Substitutions in a nanobody against an HTH cro/C1-type protein

The target was an HTH cro/C1-type domain-containing protein from Eubacteriales, possibly a single domain of it, with this sequence: MERFGVKLRQLREDKGLTQQEFASLLDMNRATISHYESNLSYPCADVLVKMANFFHVSVDQLLGRSGISVDVFDGLTEEQIQSVQEIMRQYRDMNHRLSQYEHSHCES

The starting binder was this nanobody (VHH), numbered sequentially along its chain: DVQLQESGGGLVQAGGSLRLSCAASGSILGFNVVGWWRQAPGKEREFVARIFNNRDIGLADSVKGRFTISIDSAENTLALQMNRLKPEDTAVYYCFALGRRLYWGQGTQVTVSS

All structures and binding effects described here are computed predictions, not experimental findings.

Round 1. Phe52Trp on the binder left predicted binding level with the reference, meaning the best design so far, which at this point was the starting nanobody. The substitution enlarged an aromatic side chain in the CDR2 loop and added a ring NH able to donate a hydrogen bond. Neither design could be placed on the target reliably, so no contacts could be assigned, and Phe52 stayed.

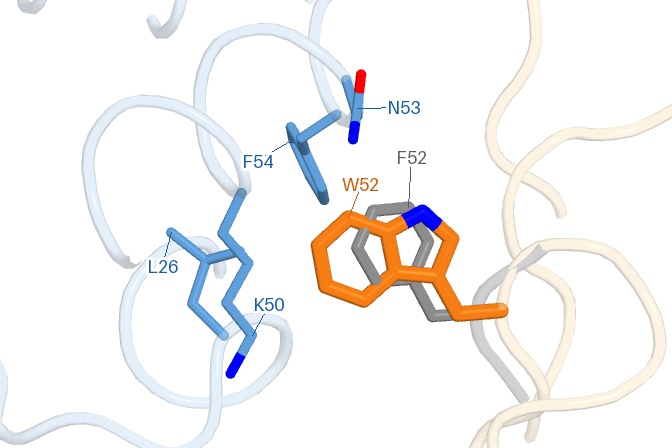
Phe52Trp with target Leu26, Lys50, Asn53 and Phe54, showing the old side chain in gray, the new one in orange and the target's residues in blue. Dashes in these pictures mark polar contacts in a single prediction; the description keeps to bonds found in a majority of the models.

Round 2. Carrying Phe52Glu, the modelled complex appeared less stable than the reference. Here the CDR2 ring gave way to a flexible, negatively charged side chain. Since tryptophan had been tolerated, the position may have preferred a hydrophobic ring to a carboxylate, which is costly to remove from water. The binding mode was too uncertain to confirm this, and the substitution was dropped.

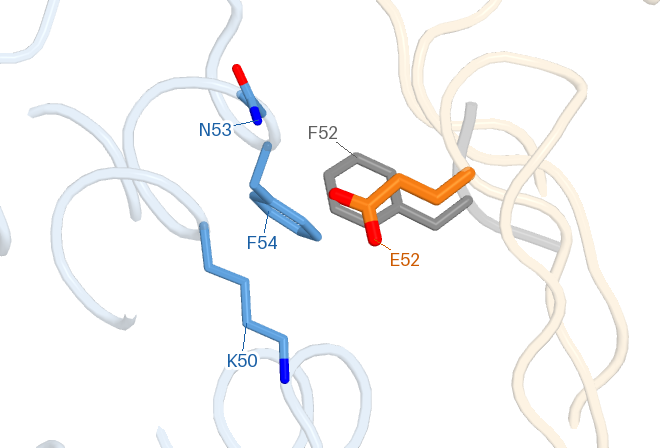
Phe52Glu with target Lys50, Asn53 and Phe54.

Round 3. According to the calculations, Arg100Glu appeared to be neutral for binding. It reversed a charge in the binder's CDR3, which would be expected to matter if the arginine formed an important salt bridge. Indifference to the reversal suggested that it did not, although both placements on the target were doubtful. Arg100 was retained.

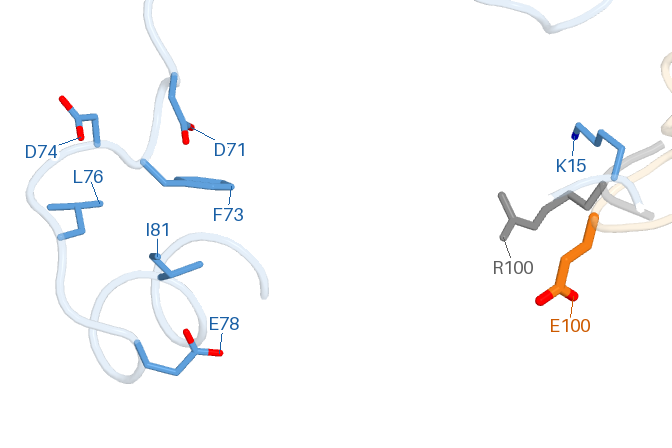
Arg100Glu with target residues including Lys15, Asp71, Asp74 and Glu78.

Round 4. As for the Gly30Gln/Gly99Lys/Arg100Lys variant, it was predicted to bind the target worse. Glycines in CDR1 and CDR3 acquired long polar side chains, and one basic residue replaced another. Glycine allows backbone angles that other residues resist, so either loop might have been strained. With no trustworthy pose and the substitutions made together, none could be singled out, and all were discarded.

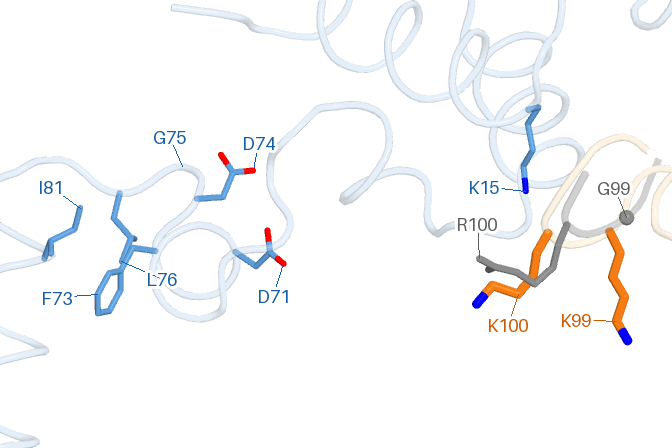
Gly99Lys and Arg100Lys with target residues including Lys15, Asp71, Phe73 and Asp74.

Round 5. With Tyr103Ser, the model suggested that the binder might well hold the target just as before. A large aromatic residue at the end of CDR3 became a small one that still bore a hydroxyl group. The ring apparently contributed little in this design, whose orientation on the target remained unresolved. The reference was unchanged.

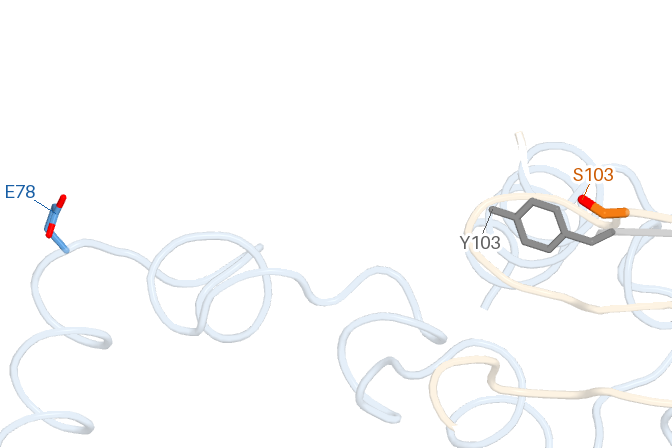
Tyr103Ser with target Glu78.

Round 6. Gly26Ser on the binder kept computed binding flat against the reference. Serine added a small polar side chain at the start of CDR1 and restricted the backbone somewhat. Neither effect seemed to matter, and no dependable contacts were available for either residue. The glycine stayed.

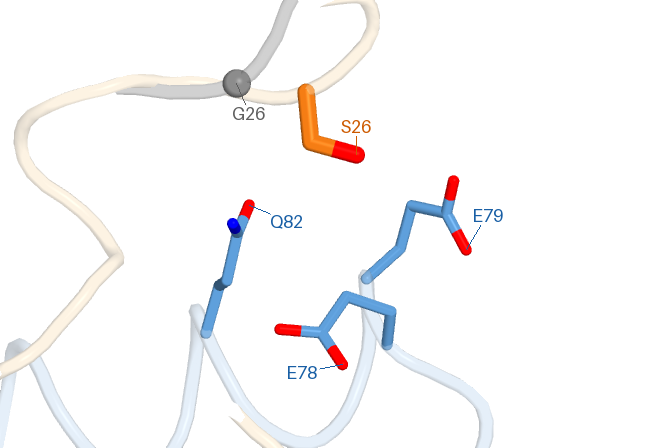
Gly26Ser with target Glu78, Glu79 and Gln82.

Round 7. Carrying Ser27Glu/Asn32Phe/Tyr103Trp, the predicted complex appeared less stable than the reference. CDR1 gained a negative charge and an aromatic ring, while the ring at the end of CDR3 grew. Large hydrophobic groups generally help only when they meet a complementary surface, and no convincing fit emerged here. The loss could not be traced to any one substitution, and the set was rejected.

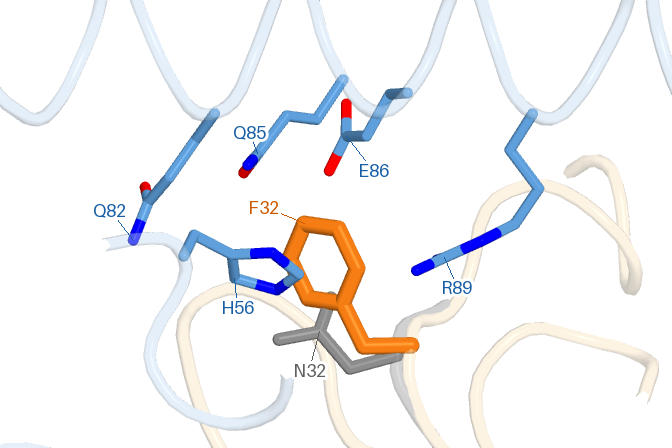
Asn32Phe, with the old binder laid onto the new pose, beside target His56, Gln82, Gln85, Glu86 and Arg89.

Round 8. In the calculations, Gly30Lys appeared to have no real effect on binding. It placed a long, positively charged side chain in CDR1, with the docking uncertain both before and after. Position 30 could therefore give up its glycine without an evident penalty, which made the loss of that glycine a less likely explanation for round 4. Gly30 was kept.

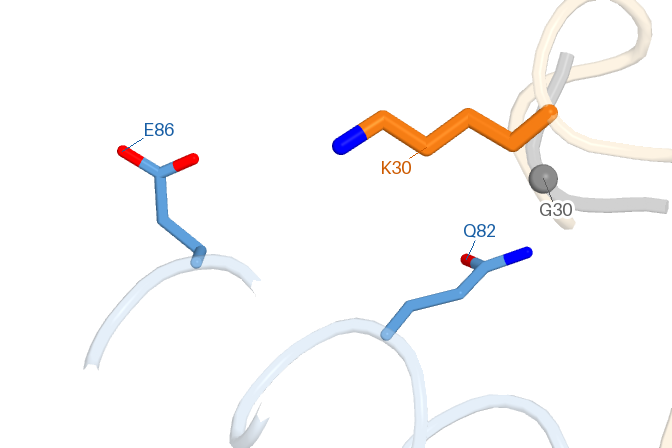
Gly30Lys with target Gln82 and Glu86.

Round 9. The Phe52Asp variant was predicted to bind the target worse than the reference. Aspartate carries the same charge as glutamate on a shorter side chain, and it gave no reliable pose either. Both acids had now fared poorly where tryptophan was tolerated, supporting the inference that this CDR2 position preferred an aromatic residue to an acidic one. The substitution was set aside.

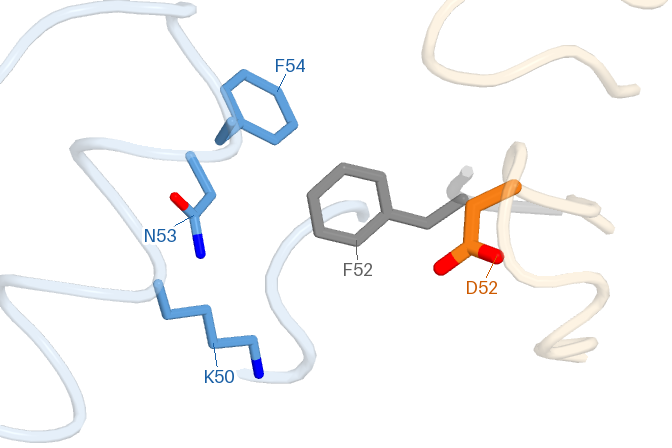
Phe52Asp with target Lys50, Asn53 and Phe54.

Round 10. With Leu98Arg, the binder might well bind less avidly, according to the model. A branched hydrophobic residue in CDR3 became longer and positively charged. The leucine may have supplied nonpolar packing that arginine could not reproduce, but neither complex was well enough defined to show it. The starting nanobody remained the reference.

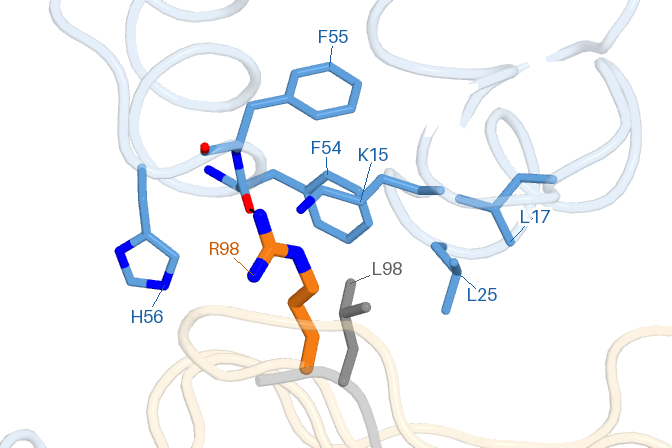
Leu98Arg with target residues including Lys15, Leu17, Leu25 and Phe54.

Round 11. Asn32Gln/Phe52Trp/Leu102Ala on the binder raised predicted binding over the reference. A defined pose now appeared, with a substituted residue from each CDR touching the target. In CDR1, Gln32 hydrogen-bonded to the backbone of target Phe54, perhaps helped by its greater reach than asparagine. In CDR2, Trp52 lay against target Leu26, Lys50 and Phe54. In CDR3, Ala102 packed against target Leu17 and formed a backbone-to-backbone hydrogen bond with target Lys15; its small side chain may have let the two main chains approach. Phe52Trp alone had been neutral, so it was not sufficient, but the credit could not be divided further. All three substitutions entered the new reference.

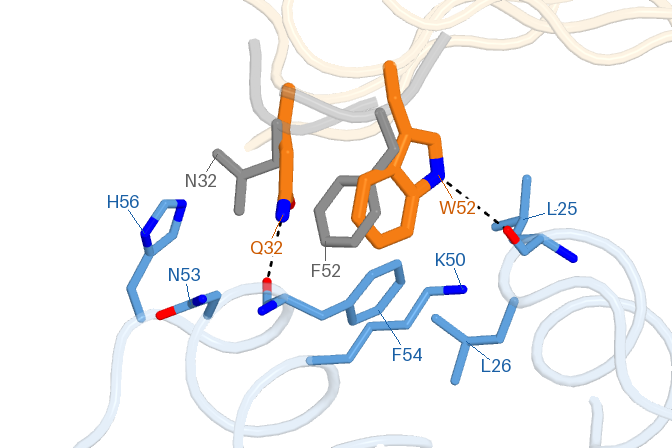
Asn32Gln and Phe52Trp with target Leu25, Leu26, Lys50, Asn53, Phe54 and His56.

Round 12. Carrying Leu29Ser/Gln32Asn/Ala102Leu, the computed complex appeared less stable than the reference. The pose became uncertain again, leaving no support for the hydrogen bond from position 32 to target Phe54 or for the contacts of position 102 with target Lys15 and Leu17. Leu29, in CDR1, had made no consistent contact, though it could have shaped the loop. Trp52 was still present, so the result agreed with a role for Gln32, Ala102 or both, without excluding an effect of Ser29. The variant was discarded.

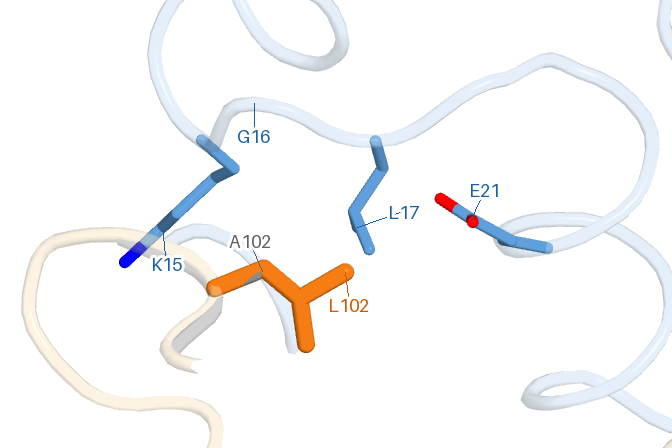
Ala102Leu, with the variant laid onto the earlier design's pose, beside target Lys15, Gly16, Leu17 and Glu21.

Round 13. By the model's account, Arg100Leu appeared to be neutral. The arginine had only grazed target Asp14 and Lys15, and leucine did the same. A side chain at the rim of an interface can often change character at little cost, which would also fit the neutral charge reversal in round 3. The reference kept its arginine.

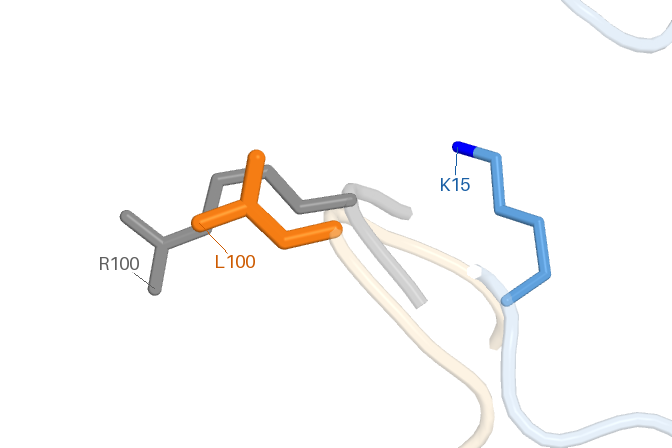
Arg100Leu with target Lys15.

Round 14. As for the Phe96Ile variant, its predicted binding was worse. Phe96, at the base of CDR3, had rested on target Leu17 and Leu25, and with isoleucine the binder no longer had a well-defined placement. Both residues are hydrophobic, so size and shape were the likely issue: a flat ring could span the two leucines where a shorter, β-branched side chain might not. Phe96 was retained.

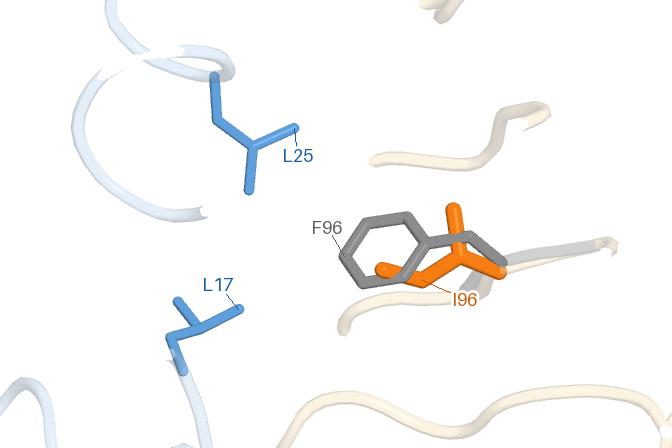
Phe96Ile, with the variant laid onto the earlier design's pose, beside target Leu17 and Leu25.

Round 15. With Val33Ile, the predictions indicated that the binder might well bind more avidly. Valine at this CDR1 position had scarcely reached target Leu25, whereas isoleucine packed against both Leu25 and Phe54 of the target. The binder's neighbouring Gln32 also gained a hydrogen bond to the backbone of target Asn53. Isoleucine keeps valine's branching and adds one carbon, which probably filled a small hydrophobic gap. This variant became the reference.

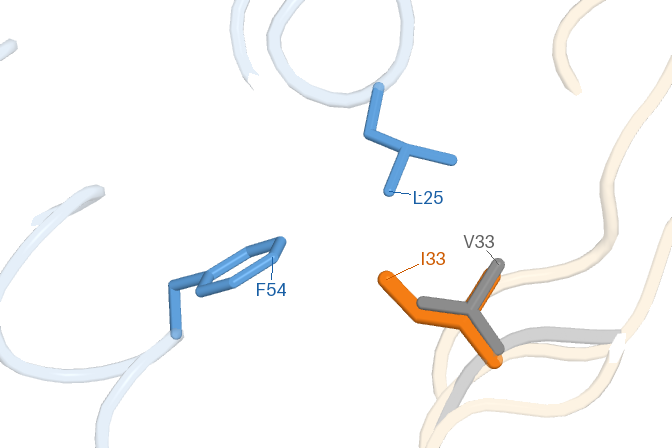
Val33Ile with target Leu25 and Phe54.

Round 16. Arg100Lys on the binder left modelled binding flat. In the current reference, the backbone of Arg100 hydrogen-bonded to target Lys15, while the lysine variant only brushed target Asp14 and Lys15. That bond evidently counted for little. Glutamate, leucine and lysine had each been neutral here as single substitutions, consistent with a peripheral side chain. Arg100 stayed.

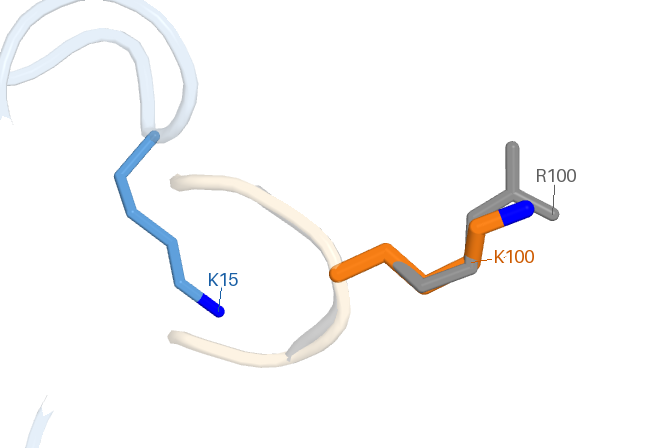
Arg100Lys with target Lys15.

Round 17. Carrying Arg50Gly, the predicted complex appeared more stable than the reference. Arg50, in CDR2, had packed against target Leu25 and formed a salt bridge with target Asp27, and glycine made no lasting contact in its place. Elsewhere, the binder's framework Arg45 gained a salt bridge with target Glu21, and Trp52 came to rest on target Leu25. The binder also lost the Gln32 bond to target Asn53, the Ile33 contact with target Phe54 and the Phe47 contact with target Ser24. These exchanges did not by themselves explain the gain. Possibly, removing a bulky charged group beside a hydrophobic patch let the binder settle more comfortably. Gly50 was carried forward.

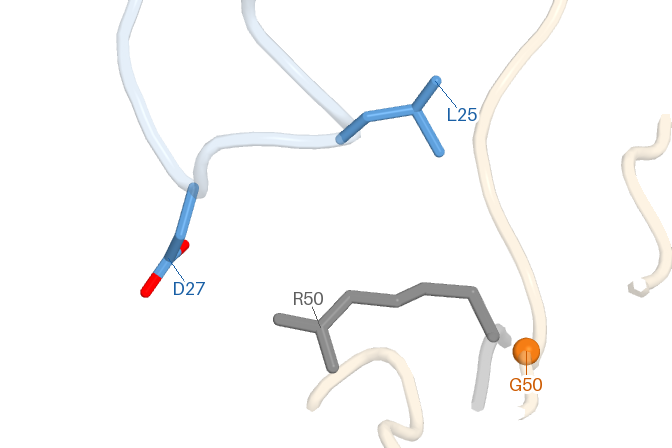
Arg50Gly with target Leu25 and Asp27.

Round 18. According to the calculations, Ile33Gln appeared to compromise binding. Isoleucine had packed against target Leu25, which glutamine hardly reached, and the salt bridge from binder Arg45 to target Glu21 disappeared too. A polar amide is a poor partner for leucine. Taken with the valine result, this suggested that position 33 needed both hydrophobic character and enough bulk. Ile33 was kept.

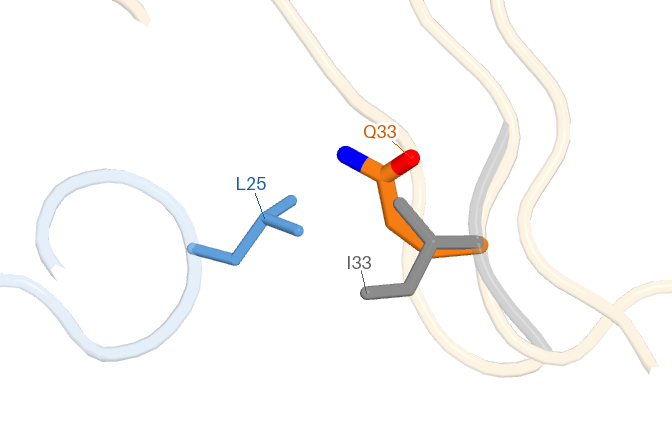
Ile33Gln, with the old binder laid onto the new pose, beside target Leu25.

The best design overall was that of round 17, carrying Asn32Gln/Val33Ile/Arg50Gly/Phe52Trp/Leu102Ala. It was predicted to bind far better than the start, with moderate confidence in the modelled interface.

Its sequence was: DVQLQESGGGLVQAGGSLRLSCAASGSILGFQIVGWWRQAPGKEREFVAGIWNNRDIGLADSVKGRFTISIDSAENTLALQMNRLKPEDTAVYYCFALGRRAYWGQGTQVTVSS

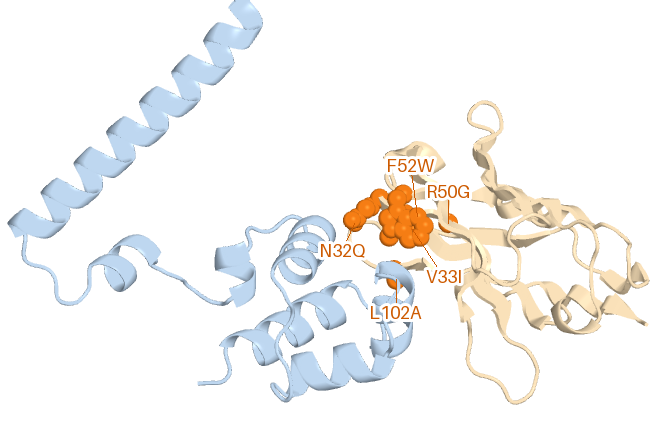
The whole final complex, with the target in pale blue, the binder in pale orange and the side chains that differ from the start as orange spheres.

Against this target, the predictions favored covering a hydrophobic patch formed by Leu25 and Phe54, both in helices, and Leu17, in a loop. Target Leu25 was central, contacted by the binder's Ile33, Trp52 and Phe96 and its framework Trp37 and Phe47. Binder Phe96 also covered target Leu17, while binder Leu98 lay against target Lys15 and Phe54. The preferred side chains were a sizeable aliphatic one at position 33, aromatic rings at 52 and 96, and leucine at 98. At position 50, glycine was preferred to arginine, even at the cost of a salt bridge.

Around that patch, the predictions favored polar anchors. Binder Gln32 bonded to the backbone of target Phe54 and packed against target His56, and the backbones of binder Gly99 and Ala102 bonded to target Lys15. Glutamine at 32 and a small residue at 102 were supported only in combination. In the framework, Arg45 engaged target Gln20 and Glu21, with Trp37 and Trp104 also packing against that glutamate. Position 100 tolerated varied chemistry. The substitutions to avoid, on these predictions, were an acid at 52, arginine at 98, glutamine at 33 and isoleucine in place of the ring at 96.